Target, a nuclear transport factor 2 family protein from Flavobacteriaceae (possibly one domain of it): MNPKKVLAKKYFIAFHNGNINEVHSYLTEDCMVQYGIEKPIKAREFFKQTAVMISTLKFETRNFYTSPNSNKVLVDFSYTTPNTEKDTSKTIDAIDIISFDRNNKIKNITVIPNQ

Starting binder, a nanobody: QVQLQESGGGLVQAGGSLRLSCAAAGRTSSILVMGWFRQAPGKEREFVGTMAWSGSSTYYADSVKGRFIISRDNAKNTVYLQMNSLKPEDTAVYYCAASEYGPLLSEYADYWGQGTQVTVSS

The predicted pose of the binder on its target:
Amino acid sequence: MNPKKVLAKKYFIAFHNGNINEVHSYLTEDCMVQYGIEKPIKAREFFKQTAVMISTLKFETRNFYTSPNSNKVLVDFSYTTPNTEKDTSKTIDAIDIISFDRNNKIKNITVIPNQ
Amino acid sequence: QVQLQESGGGLVQAGGSLRLSCAAAGRTSSILVMGWFRQAPGKEREFVGTMAWSGSSTYYADSVKGRFIISRDNAKNTVYLQMNSLKPEDTAVYYCAASEYGPLLSEYADYWGQGTQVTVSS
Repeated sequence: MNPKKVLAKKYFIAFHNGNINEVHSYLTEDCMVQYGIEKPIKAREFFKQTAVMISTLKFETRNFYTSPNSNKVLVDFSYTTPNTEKDTSKTIDAIDIISFDRNNKIKNITVIPNQ
Repeated sequence: QVQLQESGGGLVQAGGSLRLSCAAAGRTSSILVMGWFRQAPGKEREFVGTMAWSGSSTYYADSVKGRFIISRDNAKNTVYLQMNSLKPEDTAVYYCAASEYGPLLSEYADYWGQGTQVTVSS
């Protein structure tokens, strides 16, 4: 079993369950997040800035991909906004690219939304 | 579908206070999160603070934490930014933003106000 793939799964579950302390245990201190075309920011600030939105979404994970010799895991997933009485929920497909350092800590997360 | 209008900007002396308002109109039931950004001349737009549309939680940039307070009047669909102990470095155009789909980030927030100027003189 590829250890980076296992770690990416654990990170993704912790993130979407709101277990922020567990999330940070998987990251390097200087881990960066890049969402789409946004300038990369430190993961600690990204989670702070986006925590409210994340807590309202429903996530569905479809697949995790990696290749031999890669320091990356790609995650195919979607997120769905809550349904309200006036508005129908919307599902948005996305890919996370999770990059690891030589100590199997996550050093970078690139989120590619299909928007 | 949602329109945001800021008000309350102006000129104030350092150490003073100012309260900004952001009125939301249209399909406001779809909004999940609202917040404030600012842009000083020659600088990139930066995050100031965010609040759940329900009013239950807030998060602030370190540069304003303890000085700025976000609040909401649920009956009026209005979010406020109370700015205390103002510094010349707080001089900027302040923007209200809201999202129903995109994260509250400069390039991805779904709705933006037109901005209101805050000028803090020494």

The target's site combines a helical stretch (Phe46, Gln49, Val52, Met53), strand residues (Tyr35, Tyr79, Ile92) and loops carrying Glu38 to Ile41 and Thr81 to Lys90. Numbering is sequential along each chain, with no antibody scheme. All structures and effects here are model predictions, untested by experiment.

Each trial mutates the binder's parent sequence, the best design so far.

## Trial 1: position 30

Q: In CDR1, Ser30 rests against target Asp87 and hydrogen-bonds to it through the backbone. What does p.Ser30Ile do?

A: Predicted affinity is essentially unchanged, and the parent stays. Ile30 only grazes Asp87, and binder Leu32 loses target Met53, so these contacts seem dispensable.

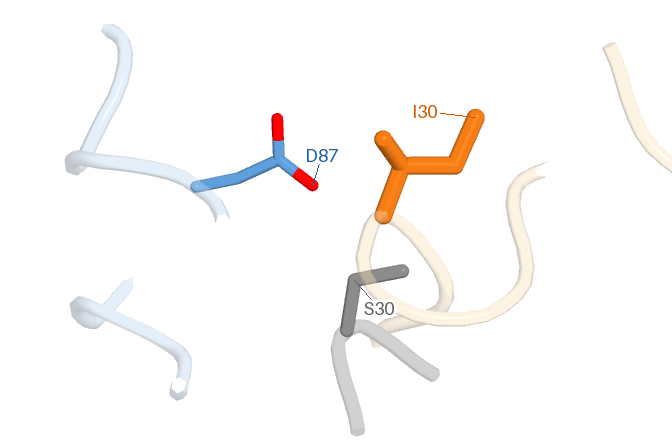
The mutation p.Ser30Ile beside target Asp87, with the old side chain gray, the new one orange and target residues blue. Here and below, any dashes link polar atoms that lie close in one sampled model; a bond that most other predictions lack is treated as absent in the text.

## Trial 2: position 103

Q: Pro103, in CDR3, lies against target Tyr35. How does p.Pro103Leu fare?

A: It ranks far worse and is dropped. The model cannot place the binder reliably. Proline's compact ring restrains the backbone and may hold CDR3 in shape.

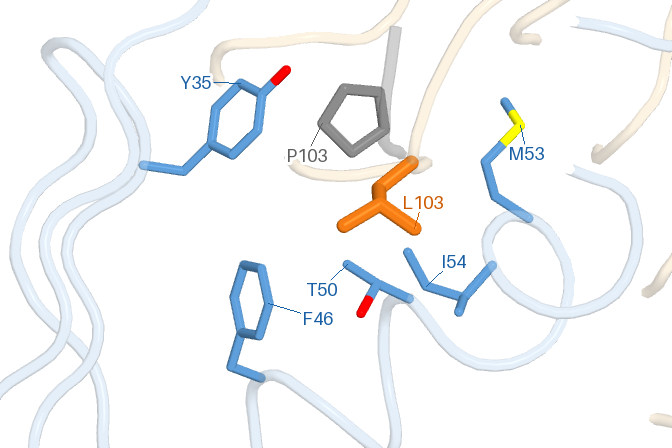
The mutation p.Pro103Leu, laid onto the parent's pose, near target Tyr35, Phe46 and Met53.

## Trial 3: position 104

Q: Leu104 in CDR3 just brushes target Gln49. Does p.Leu104Ile matter?

A: The ranking holds level, so leucine stays. Ile104 brushes Gln49 too, while binder Pro103 gains target Met53 and binder Leu105 loses target Thr50. An aliphatic side chain of equal size apparently serves equally well.

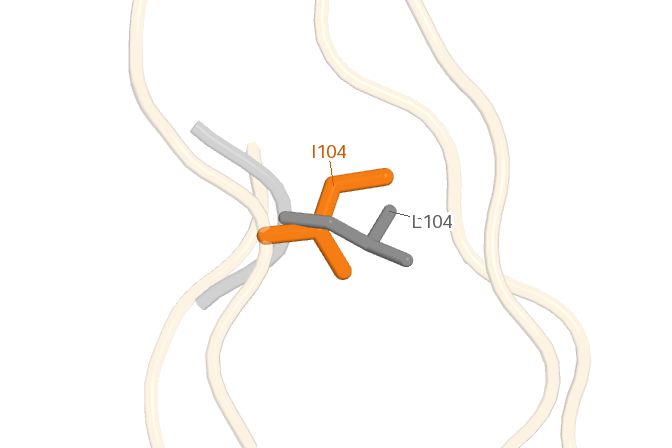
The mutation p.Leu104Ile, with no target residue close enough to draw.

## Trial 4: positions 32, 33 and 107

Q: In CDR1, Leu32 contacts target Met53 and Pro82, and Val33 contacts target Val52 and Met53. In CDR3, Glu107 meets target Ile37 and Glu38, with a backbone hydrogen bond to the latter. What follows from p.Leu32Ile, p.Val33Ile and p.Glu107Tyr together?

A: Predicted affinity increases, and this becomes the parent sequence. On the target, Ile32 meets Thr81 and Pro82, Ile33 keeps Val52 and Met53, and Tyr107 lies against Glu38 and Ile41. Binder Arg27 and Ser29 release target Asp87, and Ser29 gains a backbone bond to target Thr84. Added nonpolar surface or removing an acid beside Glu38 could help, but no single mutation can be credited.

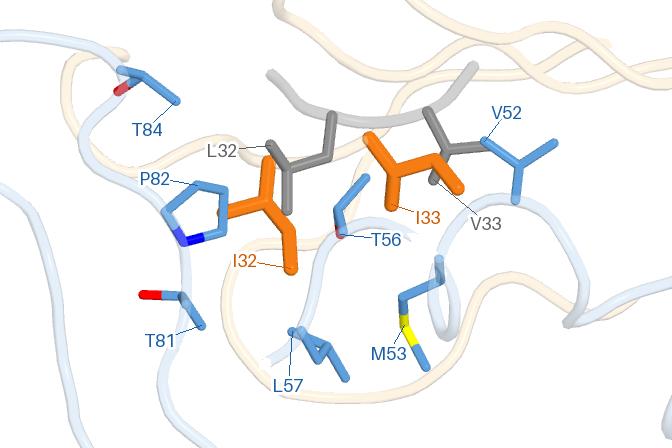
The mutations p.Leu32Ile and p.Val33Ile among target Val52, Met53, Thr81 and Pro82.

## Trial 5: position 106

Q: Ser106 in CDR3 now makes a backbone hydrogen bond to target Gln49. What happens with p.Ser106Ile?

A: The variant ranks lower and is set aside. Ile106 has no lasting target contact, although binder Ser29 and Ser30 gain bonds to target Asp87. The branched side chain may shift the backbone away from Gln49.

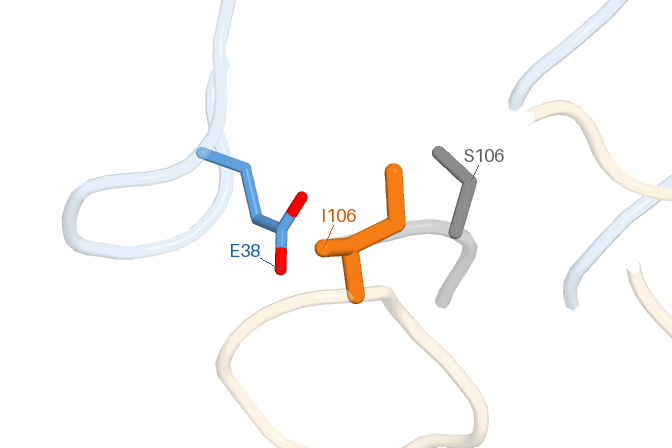
The mutation p.Ser106Ile near target Glu38, with the old binder laid onto the new pose.

## Trial 6: position 102

Q: Gly102 in CDR3 lightly touches target Tyr35, Met53 and Tyr79. What comes of p.Gly102Ser?

A: By the model, the variant is far less likely to bind, and glycine stays. No dependable pose emerges. The loop may need a backbone angle that favors glycine, or lack room for a side chain.

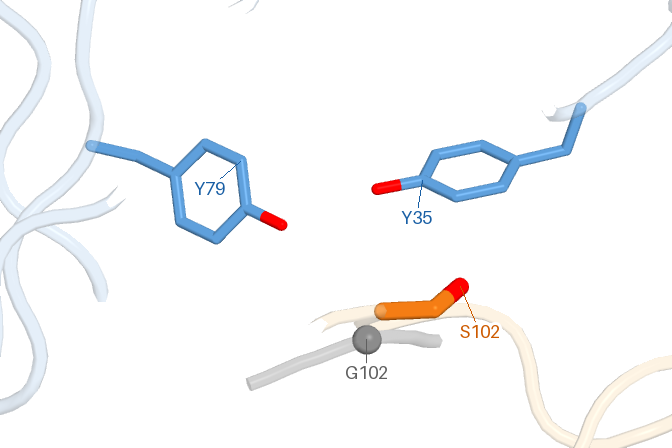
The mutation p.Gly102Ser near target Tyr35 and Tyr79.

## Trial 7: position 104

Q: Leu104 now skims target Gln49 and Met53. How does the polar substitution p.Leu104Gln rank?

A: Far worse, with no trustworthy pose, so the parent is retained. Leucine's faint contacts do not explain this. Since isoleucine is tolerated, nonpolar character here may support the loop itself.

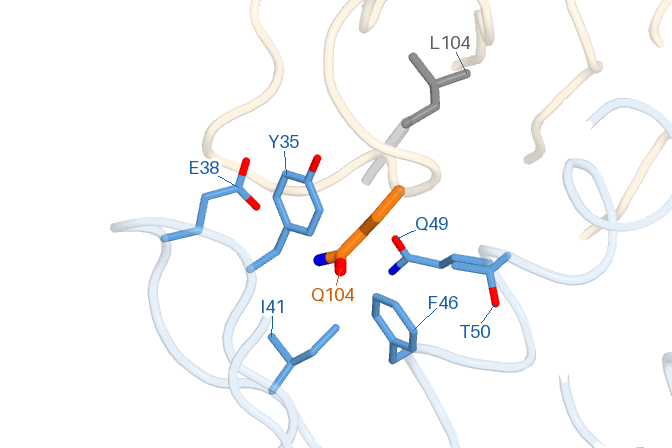
The mutation p.Leu104Gln near target Tyr35, Phe46 and Gln49.

## Trial 8: position 51

Q: Met51 in CDR2 makes only glancing contact with target Val52. What is the effect of p.Met51Pro?

A: Predicted affinity decreases sharply, and the mutation is discarded. The binder's placement becomes uncertain. Proline lacks a backbone NH and may distort the strand leading into CDR2.

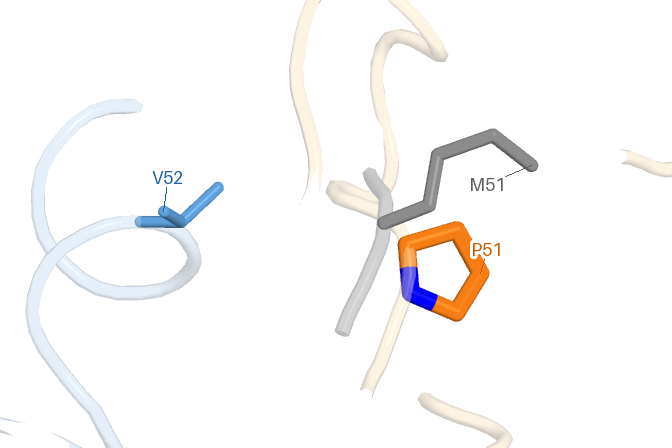
The mutation p.Met51Pro beside target Val52.

## Trial 9: position 104

Q: With Leu104 still skimming target Gln49 and Met53, what does the aromatic p.Leu104Phe bring?

A: It ranks much lower, and leucine remains. No reliable complex is predicted. Taken with isoleucine and glutamine, this suggests that size and shape matter here as well as nonpolar character.

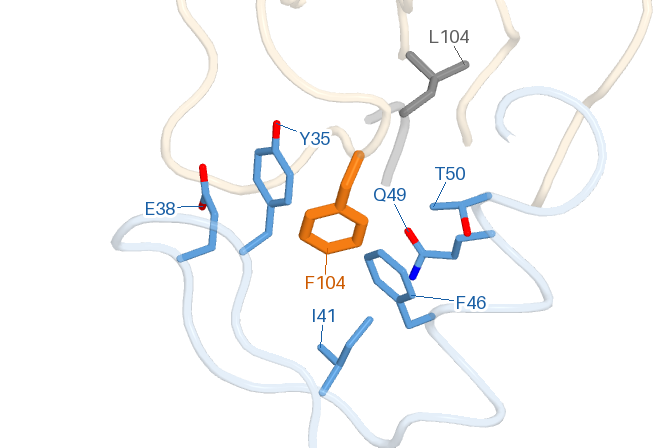
The mutation p.Leu104Phe near target Tyr35, Ile41 and Phe46.

## Trial 10: position 32

Q: Ile32 sits against target Thr81 and Pro82. How does p.Ile32Tyr compare?

A: It ranks higher and is carried forward. Tyr32 keeps those partners and reaches target Met53 and Leu57, so its ring plausibly spans a nonpolar patch between helix and loop. Binder Ser57 and Ser106 gain hydrogen bonds to target Ser55 and Gln49, respectively, while binder Leu105 loses Gln49.

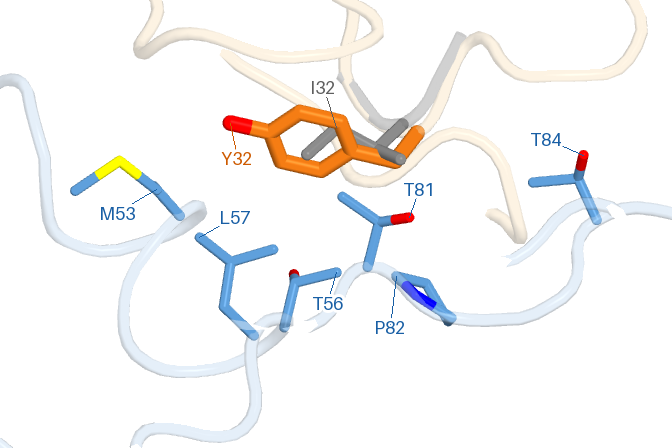
The mutation p.Ile32Tyr among target Met53, Leu57, Thr81 and Pro82.

## Trial 11: position 59

Q: Tyr59 in CDR2 leans on target Lys48 and Ala51. Where does p.Tyr59Gly leave the design?

A: It ranks about the same, and the parent stands. Gly59 scarcely reaches target Val52, binder Ser57 loses its bond to target Ser55, and binder Pro103 gains target Met53. The ring appears to contribute little.

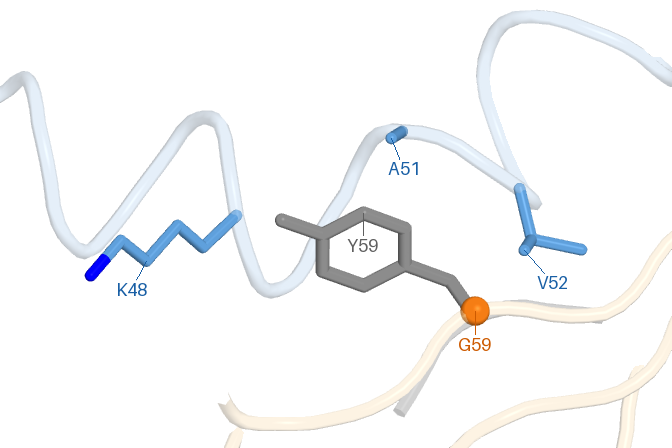
The mutation p.Tyr59Gly near target Lys48, Ala51 and Val52.

## Trial 12: positions 101, 107 and 108

Q: In CDR3, Tyr101 contacts target Lys90 and Ile92 and makes a backbone bond to target Tyr79. Tyr107 touches target Glu38 and Ile41, and Tyr108 touches target Tyr35 and Glu38. What do p.Tyr101Arg, p.Tyr107Glu and p.Tyr108Arg do together?

A: Predicted affinity hardly moves, so the tyrosines stay. Arg101 bonds to the backbone of target Asn114, Glu107 retains only faint contact, and Arg108 keeps Tyr35 and Glu38. Binder Ser106 loses a bond to target Gln49. Arginine's long side chain may stand in for a ring, though gains and losses could be cancelling.

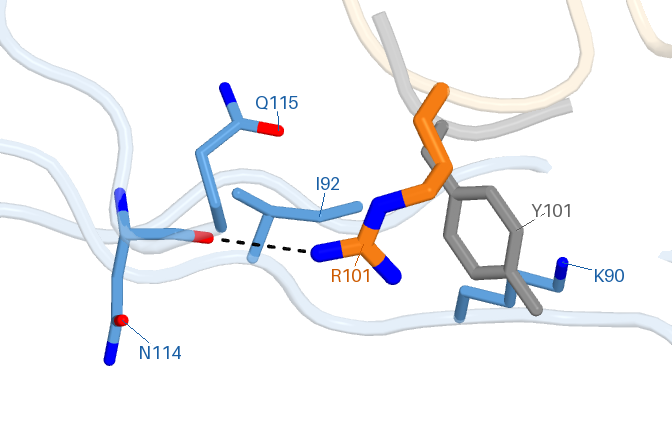
The mutation p.Tyr101Arg near target Lys90, Ile92 and Asn114.

## Trial 13: positions 32, 107 and 108

Q: On the target, Tyr32 covers Met53, Leu57, Thr81 and Pro82, Tyr107 meets Glu38 and Ile41, and Tyr108 meets Tyr35 and Glu38. What about p.Tyr32Leu, p.Tyr107Glu and p.Tyr108Ser?

A: The combination ranks far worse and is not kept. Leu32 has the same partners, while Glu107 and Ser108 hydrogen-bond to Glu38 but give up Ile41 and Tyr35. Binder CDR1 gains target Lys86 and Asp87, while CDR2 loses contacts with target Val52, Ser55 and Thr84. New hydrogen bonds may not repay lost packing, but the mutations cannot be separated.

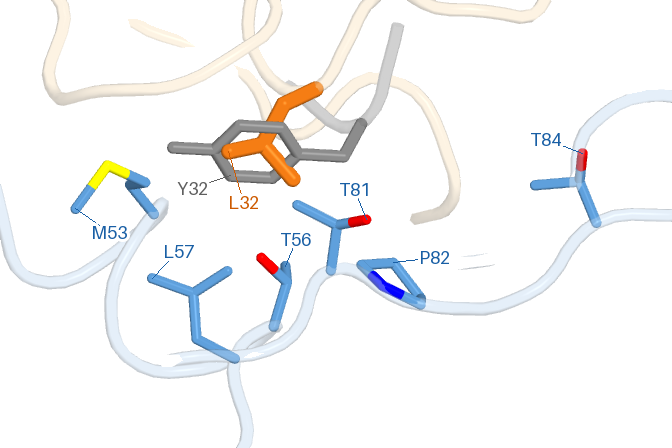
The mutation p.Tyr32Leu among target Met53, Leu57, Thr81 and Pro82.

## Trial 14: position 105

Q: Leu105 in CDR3 nestles against target Tyr35 and Phe46. What does p.Leu105Tyr change?

A: The design is more likely to bind, by the model, and becomes the parent. Tyr105 keeps both aromatic partners and adds target Ile41 and Gln49, probably filling this recess more fully. Binder Tyr107 trades target Glu38 for Lys39, binder Pro103 gains target Met53, and CDR2 loses target Ala51 and Ser55.

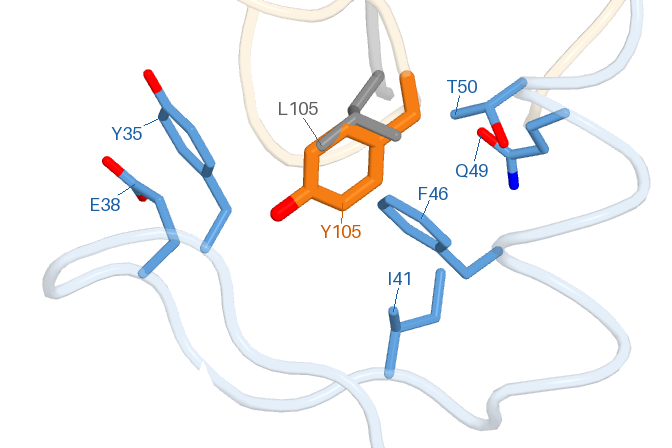
The mutation p.Leu105Tyr among target Tyr35, Ile41, Phe46 and Gln49.

## Trial 15: positions 33, 107 and 108

Q: On the target, Ile33 contacts Val52 and Met53, Tyr107 contacts Lys39 and Ile41, and Tyr108 contacts Tyr35 and Glu38. How do p.Ile33Pro, p.Tyr107Glu and p.Tyr108Ser fare?

A: Predicted affinity decreases steeply, leaving the parent in place. The model settles on no convincing pose. Proline may distort CDR1, and the changes at 107 and 108 recur from trial 13, but the cause is not isolated.

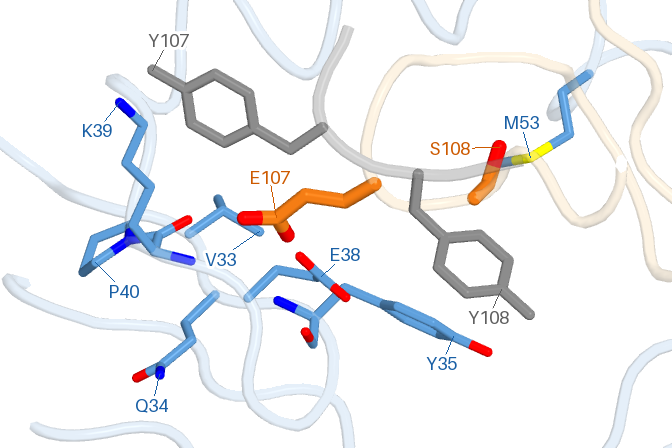
The mutations p.Tyr107Glu and p.Tyr108Ser, laid onto the parent's pose, near target Tyr35, Glu38 and Lys39.

## Trial 16: positions 53, 57 and 103

Q: In CDR2, Trp53 rests on target Thr84, and Ser57 grazes target Val52 and Ser55. Pro103 contacts target Tyr35 and Met53. What results from p.Trp53His, p.Ser57Tyr and p.Pro103Phe?

A: The variant ranks far lower and is dropped, with no dependable pose. Trial 2 makes the loss of proline a suspect, though either CDR2 mutation could contribute.

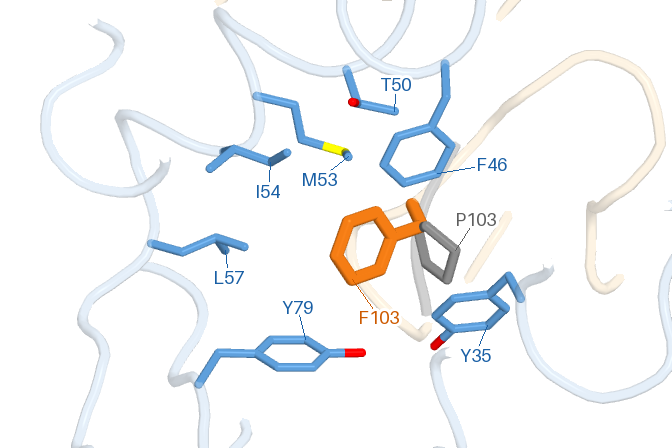
The mutation p.Pro103Phe near target Tyr35, Phe46, Met53 and Tyr79.

## Trial 17: position 29

Q: Ser29 in CDR1 hydrogen-bonds through its backbone to target Thr84. What does p.Ser29Asn do?

A: The ranking is effectively unchanged, and serine stays. Asn29 preserves the bond and adds contact with target Glu85 and Thr88, which may be too exposed to matter.

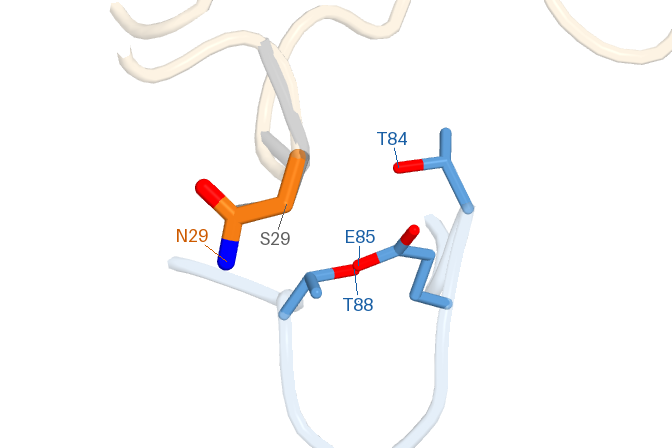
The mutation p.Ser29Asn beside target Thr84, Glu85 and Thr88.

## The resulting design

The best design comes from trial 14 and carries p.Leu32Tyr, p.Val33Ile, p.Leu105Tyr and p.Glu107Tyr. It ranks far better than the start, with a confidently predicted interface.

Its sequence: QVQLQESGGGLVQAGGSLRLSCAAAGRTSSIYIMGWFRQAPGKEREFVGTMAWSGSSTYYADSVKGRFIISRDNAKNTVYLQMNSLKPEDTAVYYCAASEYGPLYSYYADYWGQGTQVTVSS

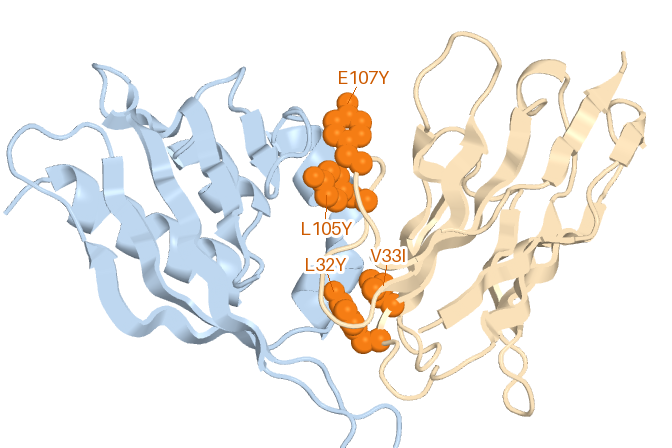
The whole final complex, with the target pale blue, the binder pale orange and side chains that differ from the start as orange spheres.

## What this target wants

The predictions favor broad nonpolar and aromatic packing. The clearest gains come from binder Tyr32, across target Met53, Leu57, Thr81 and Pro82, and binder Tyr105, against target Tyr35, Ile41, Phe46 and Gln49. Binder Ile33 covers target Val52 and Met53, and Tyr107 meets target Lys39 and Ile41, though neither mutation's benefit is isolated.

In the binder's CDR3, the model prefers Gly102, Pro103, leucine or isoleucine at 104, and a small polar Ser106 facing target Gln49. A large side chain at 108 appears useful against target Tyr35. Binder positions 29, 30 and 59 look more forgiving, and 101 accepts arginine in one combination.

The predictions argue against proline at binder position 51, glutamine or phenylalanine at 104, and isoleucine at 106. Combinations containing Pro33, or Glu107 with Ser108, also rank poorly. Even residues that scarcely touch the target deserve care, since they may shape the loops that do.